# A helical minibinder against the surface loops of mannose-6-phosphate isomerase

The target was a cupin-superfamily mannose-6-phosphate isomerase: MSDEPLDLSKALASFDALWSPRIVTRVNDYDVRVAKVEGDYMWHVHDDTDEFFLVLDGELRIFLRDDAGERAVVLPRGSVFTVPRGTEHKPSAPTGASILLFEPTGTLTVGDRHEEVPDHVDATTGHPLES

The starting design was a 72-residue minibinder: SNMTPAEIARQIRQLKKIIRHVRRQLKKAKAMLKAAKGAGDKWKQRVAQRLVKRYTKKLAYEEEKLAELQAQ

Predicted complex (target, then binder):
């Protein structure tokens, strides 16, 4: 990790891949990741870790489901939301978004359990930013 | 299953990619654990232990899914 501050706009400009988070820094054993997203991800769940979302640009939707049914939260630019561990969810950005994630180092993008993995999904533990 | 043969083949490919990645990460986590124990680094030991546990569980999940698809 660099000793210098990192400009998130420059970091986001350095890659084009969708749904493929880049690790921009770490805090303890957590990654701070940024990603560009567009369209639908898949339903997945992290059994033991919460998943934090911050919208840097555009709009993110997160579909959630549990015993009470399915609902959606809409995150415009500047919004934060934490998906609790054990909650099935599907992120969606029909018109695109840039997001920041904060989660334990080594967290897999496809979660601990998941539905069918679309062809466009890159199952990763995060990429170094200097890709 | 409701999946077509083509959909099944695509999922098998995706699961195999995930399994390969998880196996690499598990190997790295086990190496990290060994090194942390040798260095007496309790912080890295705890991190590595969590990763080994996570990837072991994930690998078992994905291998079971793959086996189910291959039996179709």
């Amino acid at each position: 990790m660099s000793d210098e501050p990192l400009d998130l706009s420059k970091a986001l400009a350095s890659f084009d891949a969708l749904w493929s988070p880049r690790i921009v820094t770490r805090v303890n054993d957590y990654d701070v990741r940024v990603a560009k997203v567009e369209g639908d991800y898949m339903w997945h769940v992290h059994d033991d870790t919460d998943e934090f979302f911050l919208v840097l640009d555009g709009e993110l939707r997160i579909f959630l489901r549990d015993d009470a049914g399915e609902r959606a939260v809409v995150l415009p630019r500047g919004s934060v939301f934490t998906v609790p561990r054990g909650t099935e969810h599907k992120p969606s950005a029909p018109t695109g978004a840039s997001i920041l994630l904060f989660e334990p180092t080594g967290t897999l993008t496809v979660g601990d359990r998941h539905e069918e993995v679309p062809d466009h999904v890159d199952a990763t533990t995060g990429h170094p930013l200097e890709s | 299953s409701n999946m077509t043969p083509a959909e099944i083949a695509r999922q098998i490919r995706q699961l195999k990619k995930i399994i390969r990645h998880v196996r690499r990460q598990l190997k790295k986590a086990k190496a990290m654990l060994k090194a942390a124990k040798g260095a007496g680094d309790k912080w890295k030991q705890r991190v590595a232990q969590r990763l080994v546990k996570r990837y072991t569980k994930k690998l078992a999940y994905e291998e079971e899914k793959l086996a189910e698809l291959q039996a179709q």

The site consisted almost entirely of loops, chiefly target T105 to T125, with patches around target D29 and D47. The binder's first helix ran along target E116 to T125, while its second reached from target N28 past G106 to H114. All structures and verdicts on binding were computed rather than measured.

Each mutant was made from, and compared with, the best design so far, called the template. Residues belong to the binder unless identified as the target's.

## Both helices along the main loop

The mutant Y55→Q with E62→K ranked worse than the start. In the second helix, Y55 had lain against target G106, L108 and T125 and hydrogen-bonded to the glycine's backbone, while E62 had bonded to target H114. The mutant could not be placed reliably, so the loss of these contacts was only a possible explanation.

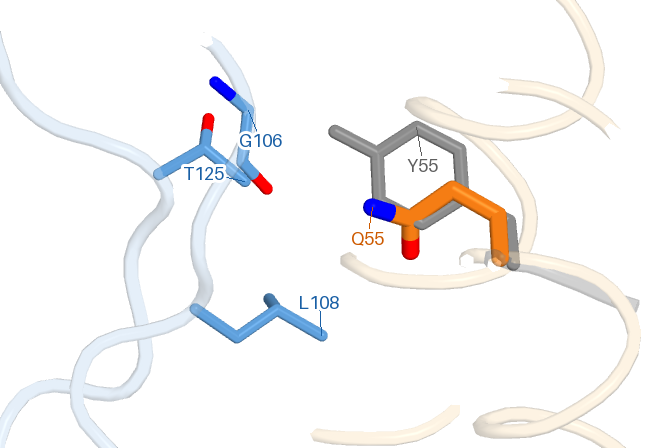
Y55→Q overlaid on the template's pose, with the old side chain gray, the new one orange, and target G106, L108 and T125 blue. Dashes in these pictures mark polar contacts in a single prediction; a bond that most other predictions lack is treated as absent in the text.

Q14→M with H21→Y came out far ahead in the prediction and became the template. In the first helix, Q14 had touched target V117 and bonded to the backbone of target P118, whereas methionine lay against target V117 and D119. H21 had only grazed the surface, but tyrosine rested on target L108, A123 and T124 and hydrogen-bonded to the backbone and side chain of target T125. Fuller coverage of the loop probably outweighed V22's lost contact with target L108, though neither mutation could be credited alone.

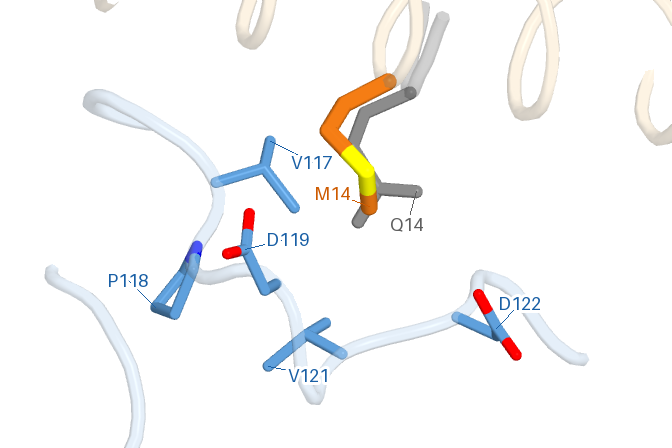
Q14→M beside target V117, P118 and D119.

M14→I left the ranking essentially unchanged, and methionine stayed. Isoleucine kept the contact with target V117 but not D119, and K58 lost its bond to the backbone of target D112. Either hydrophobic side chain seemed an adequate partner for the valine.

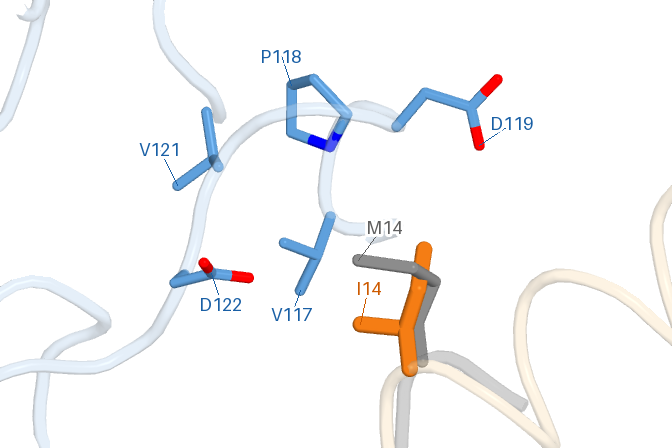
M14→I beside target V117 and D119.

## The middle of the second helix

K58→N was expected to enhance affinity and was carried forward. Lysine had leaned on target L108 and D112 and bonded to the backbone of target G111 and D112. Asparagine still touched the leucine but hydrogen-bonded to the aspartate's side chain, suggesting that a short amide suited this turn. Elsewhere, V22 regained target L108 as Y55 lost it, K57 formed a salt bridge with target D48, and Y61 settled against target H114.

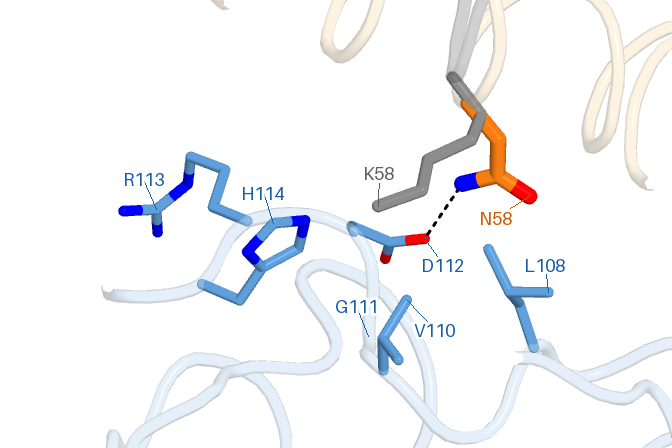
K58→N among target L108, G111 and D112.

L51→F was predicted to impair binding. Leucine had merely brushed target T105 and G106, and phenylalanine made firmer contact with the threonine, but R10 lost its salt bridge to target D119. The larger ring may have gained local contact by shifting the binder elsewhere.

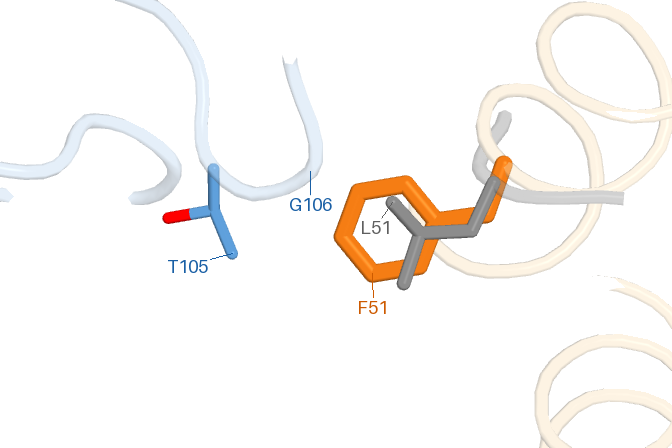
L51→F next to target T105 and G106.

## The flanks and the threonines

Q11→A with R50→S ranked about level with the template and was not kept. Q11 had contacted target E116 and bonded to the backbone of target V117; alanine scarcely reached the glutamate, and M3 lost contact with it. Serine gave up R50's salt bridge to target D29 and its bonds to the backbone of target D29 and T105. These polar contacts appeared dispensable, perhaps because water competes well for them.

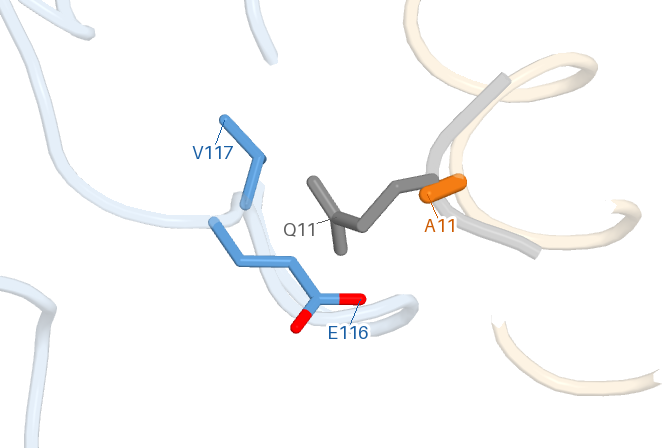
Q11→A beside target E116 and V117.

R50→Y with R54→Y came out far behind in the prediction. R50 had paired with target D29, while R54 had loosely bordered target T49 and P104 to T107. No dependable pose emerged to show the new contacts. Since R50 had been replaceable by serine, the likelier causes were the bulk of the rings or the loss of R54.

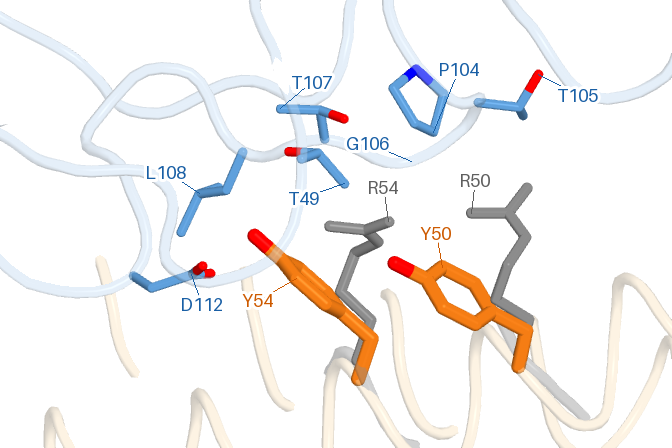
R54→Y and R50→Y overlaid on the template's pose, near target T49, P104, T105 and G106.

Y21→H with R50→Q made little predicted difference, so the template stood. Histidine kept the hydrogen bonds to target T125 and rested on it, without tyrosine's contacts to target L108 and T124. Glutamine lost R50's links to target D29 and T105. Meanwhile Q25 met target T125 and R54 bonded to the backbone of target T105, possibly compensating. In this background, tyrosine itself did not seem essential at position 21.

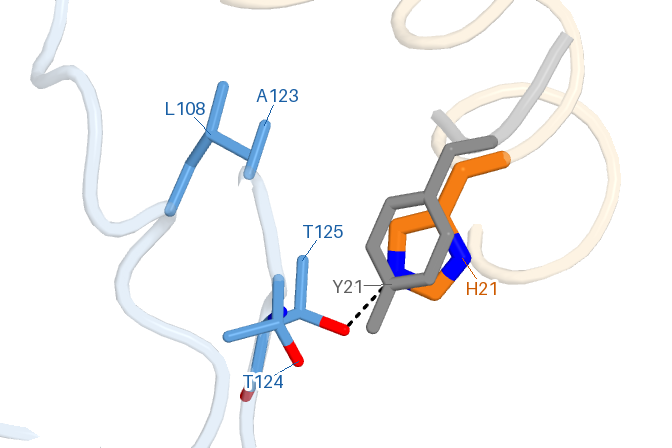
Y21→H facing target L108, A123, T124 and T125.

Together, Q25→E and N58→T were expected to hurt. Glutamate turned a marginal contact with target T125 into a hydrogen bond, but threonine hardly reached target L108 and D112, which asparagine had engaged. Contacts of Y55, K57 and Y61 with target T125, D48 and H114, respectively, also disappeared. A poorer fit at position 58 was a plausible cause, although it was not isolated.

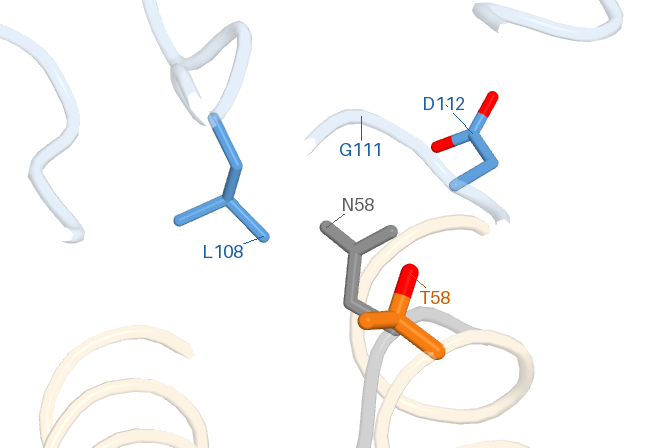
N58→T near target L108, G111 and D112.

## Around target D122 and H114

K17→N was neutral in the prediction and was not adopted. Neither side chain held a lasting contact with the target in this comparison, consistent with a peripheral position on the first helix.

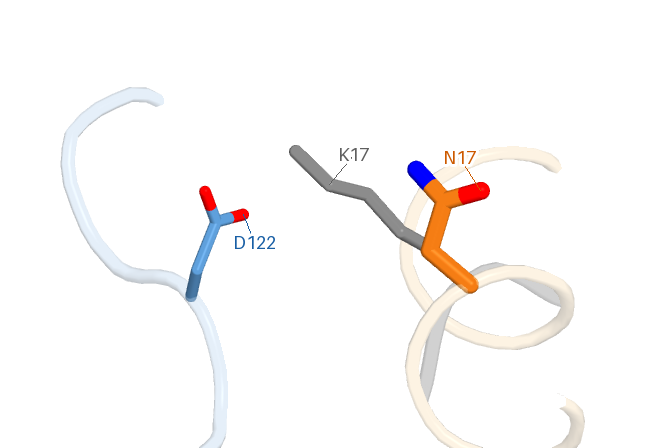
K17→N with target D122.

The mutant Q25→L with E62→R ranked worse. Leucine sat more closely against target T125 than glutamine had. Arginine, like E62, hydrogen-bonded to target H114, and it added a bond to the backbone of target G111, but it no longer lay against the histidine. V22, Y55 and Y61 lost packing with target L108, T125 and H114, respectively. The longer, oppositely charged side chain may have unsettled the fit, though leucine could have shared the blame.

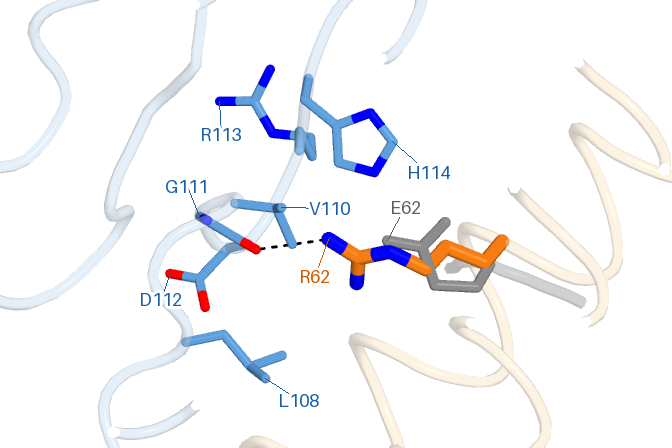
E62→R near target G111, D112 and H114.

## The surface at target T105 and G106

M32→Q with Y55→F was predicted to improve binding, and both mutations entered the template. Position 32 had no stable target contact before or after. Phenylalanine stayed against target G106 and T125 without tyrosine's bond to the glycine backbone, and V47 gained contact with target D29. The ring therefore seemed to matter more than its hydroxyl, as glycine lets a flat side chain approach closely, but a contribution from Q32 could not be excluded.

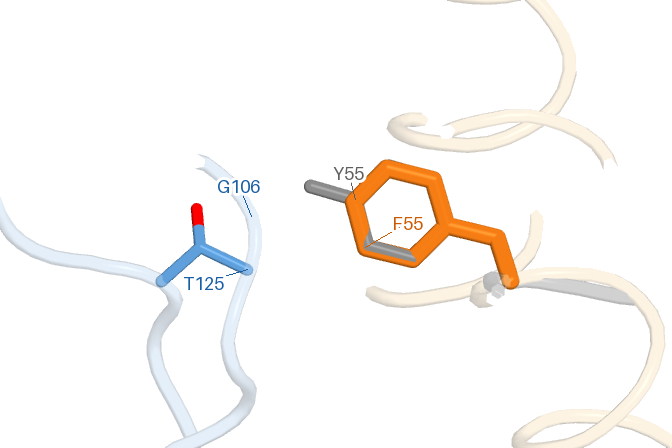
Y55→F beside target G106 and T125.

Q25→R with F55→H came out about even and was set aside. Arginine, like glutamine, only skimmed target T125. Histidine kept the ring's contact with target G106 but not T125. R54 gained a bond to the backbone of target T105 and K57 a salt bridge to target D112, which may have offset the smaller ring.

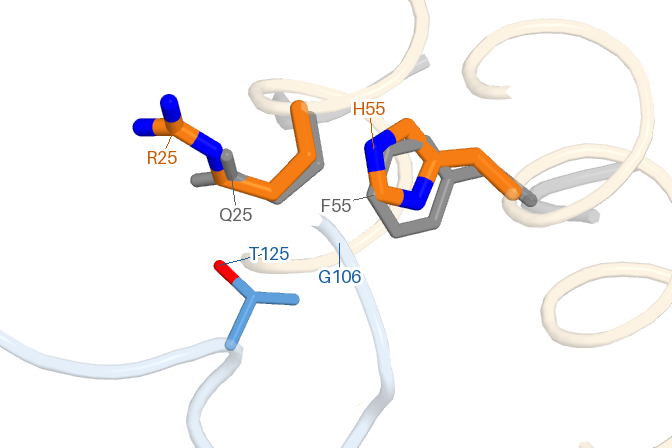
F55→H and Q25→R with target G106 and T125.

I18→V was expected neither to help nor to hurt, and isoleucine remained. Both branched side chains reached target A123 from the first helix, so the extra methyl group apparently added little.

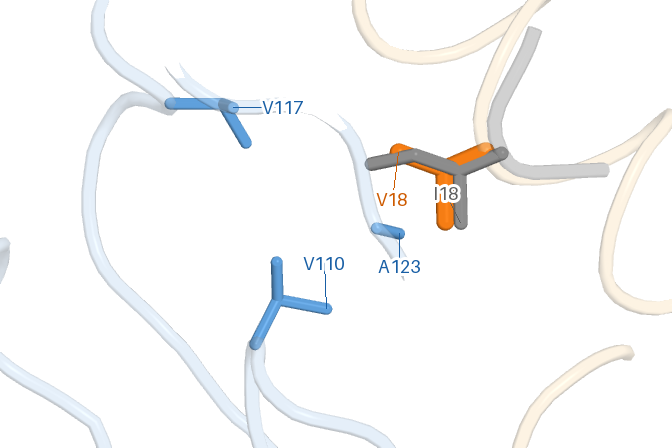
I18→V among target V110, V117 and A123.

R50→A with L51→N also ranked much like the template, which was retained. Alanine removed the salt bridge to target D29, asparagine loosened leucine's contact with target T105, and V47 left target D29. R54 gained a bond to the backbone of target T105, perhaps making up for these losses.

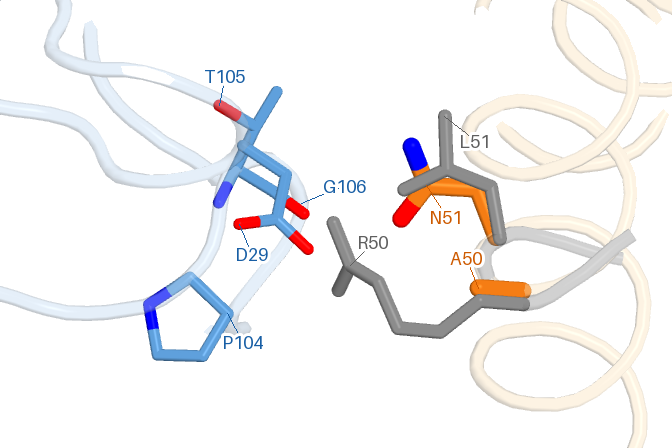
L51→N and R50→A near target D29, T105 and G106.

## The stretch from target L108 to H114

I18→M with Y61→S was expected to reduce affinity sharply. Methionine kept target A123 and added target V110. Y61 had lain against target R113 and H114 and bonded to the latter's backbone, whereas serine offered only a bond to the backbone of target D112. Y21 also lost a hydrogen bond to target T124, while K57 gained packing with target D47. Removal of the aromatic surface was the likelier cause, though crowding by methionine remained possible.

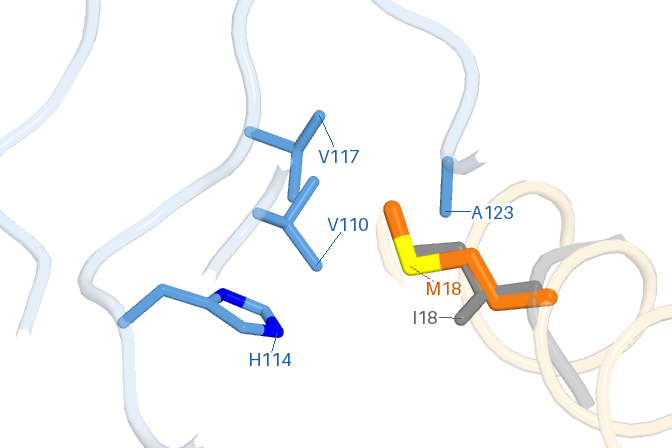
I18→M among target V110, H114, V117 and A123.

V22→F ranked far worse. Both residues touched target L108, but with phenylalanine present Y21 lost that leucine, F55 moved onto it from target G106, and V47 left target D29. I18 gained target V117. The ring probably needed more room than valine's position offered and displaced its neighbours.

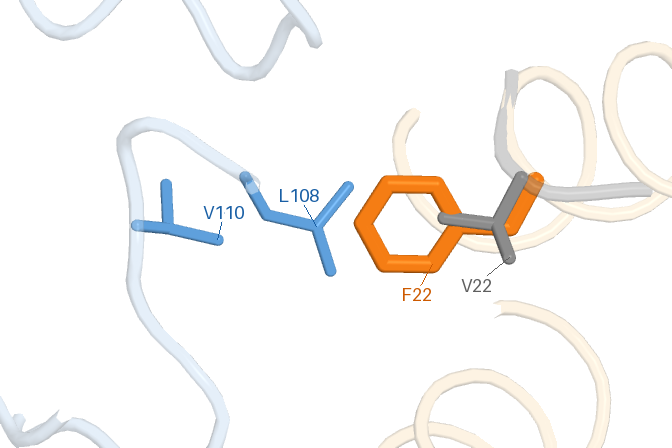
V22→F beside target L108 and V110.

## The assembled interface

The best design carried Q14→M, H21→Y, M32→Q, Y55→F and K58→N, and ranked far better than the start: SNMTPAEIARQIRMLKKIIRYVRRQLKKAKAQLKAAKGAGDKWKQRVAQRLVKRFTKNLAYEEEKLAELQAQ

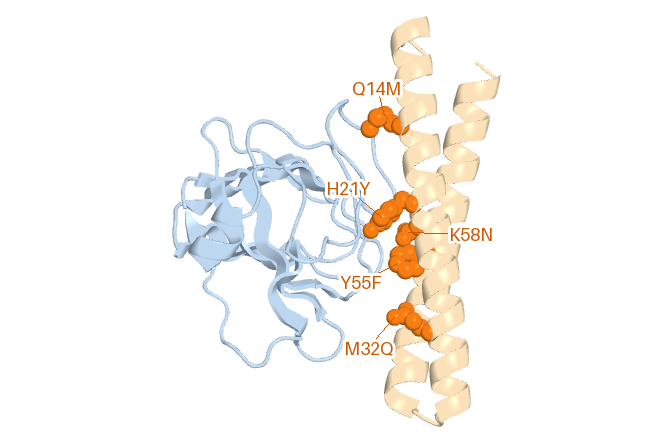
The final complex, with the target pale blue, the binder pale orange and the side chains changed from the start as orange spheres.

The predictions favored a binder that covered the target's main loop with closely fitted side chains. On the first helix, this meant methionine or isoleucine at 14 against target V117, isoleucine or valine at 18 against target A123, a hydrogen-bonding ring at 21 for target T125, and a compact valine at 22 beside target L108. On the second, they favored a ring at 55 over target G106 and asparagine at 58 for target D112. Evidence from paired mutations also supported keeping Y61 and E62 around target H114.

K17 and the polar contacts of Q11 and R50 could be given up at little predicted cost. The predictions disfavored phenylalanine at 22 or 51, tyrosines at both 50 and 54, and, more generally, mutants that gained a local contact while loosening the packing around target G106, L108 and H114.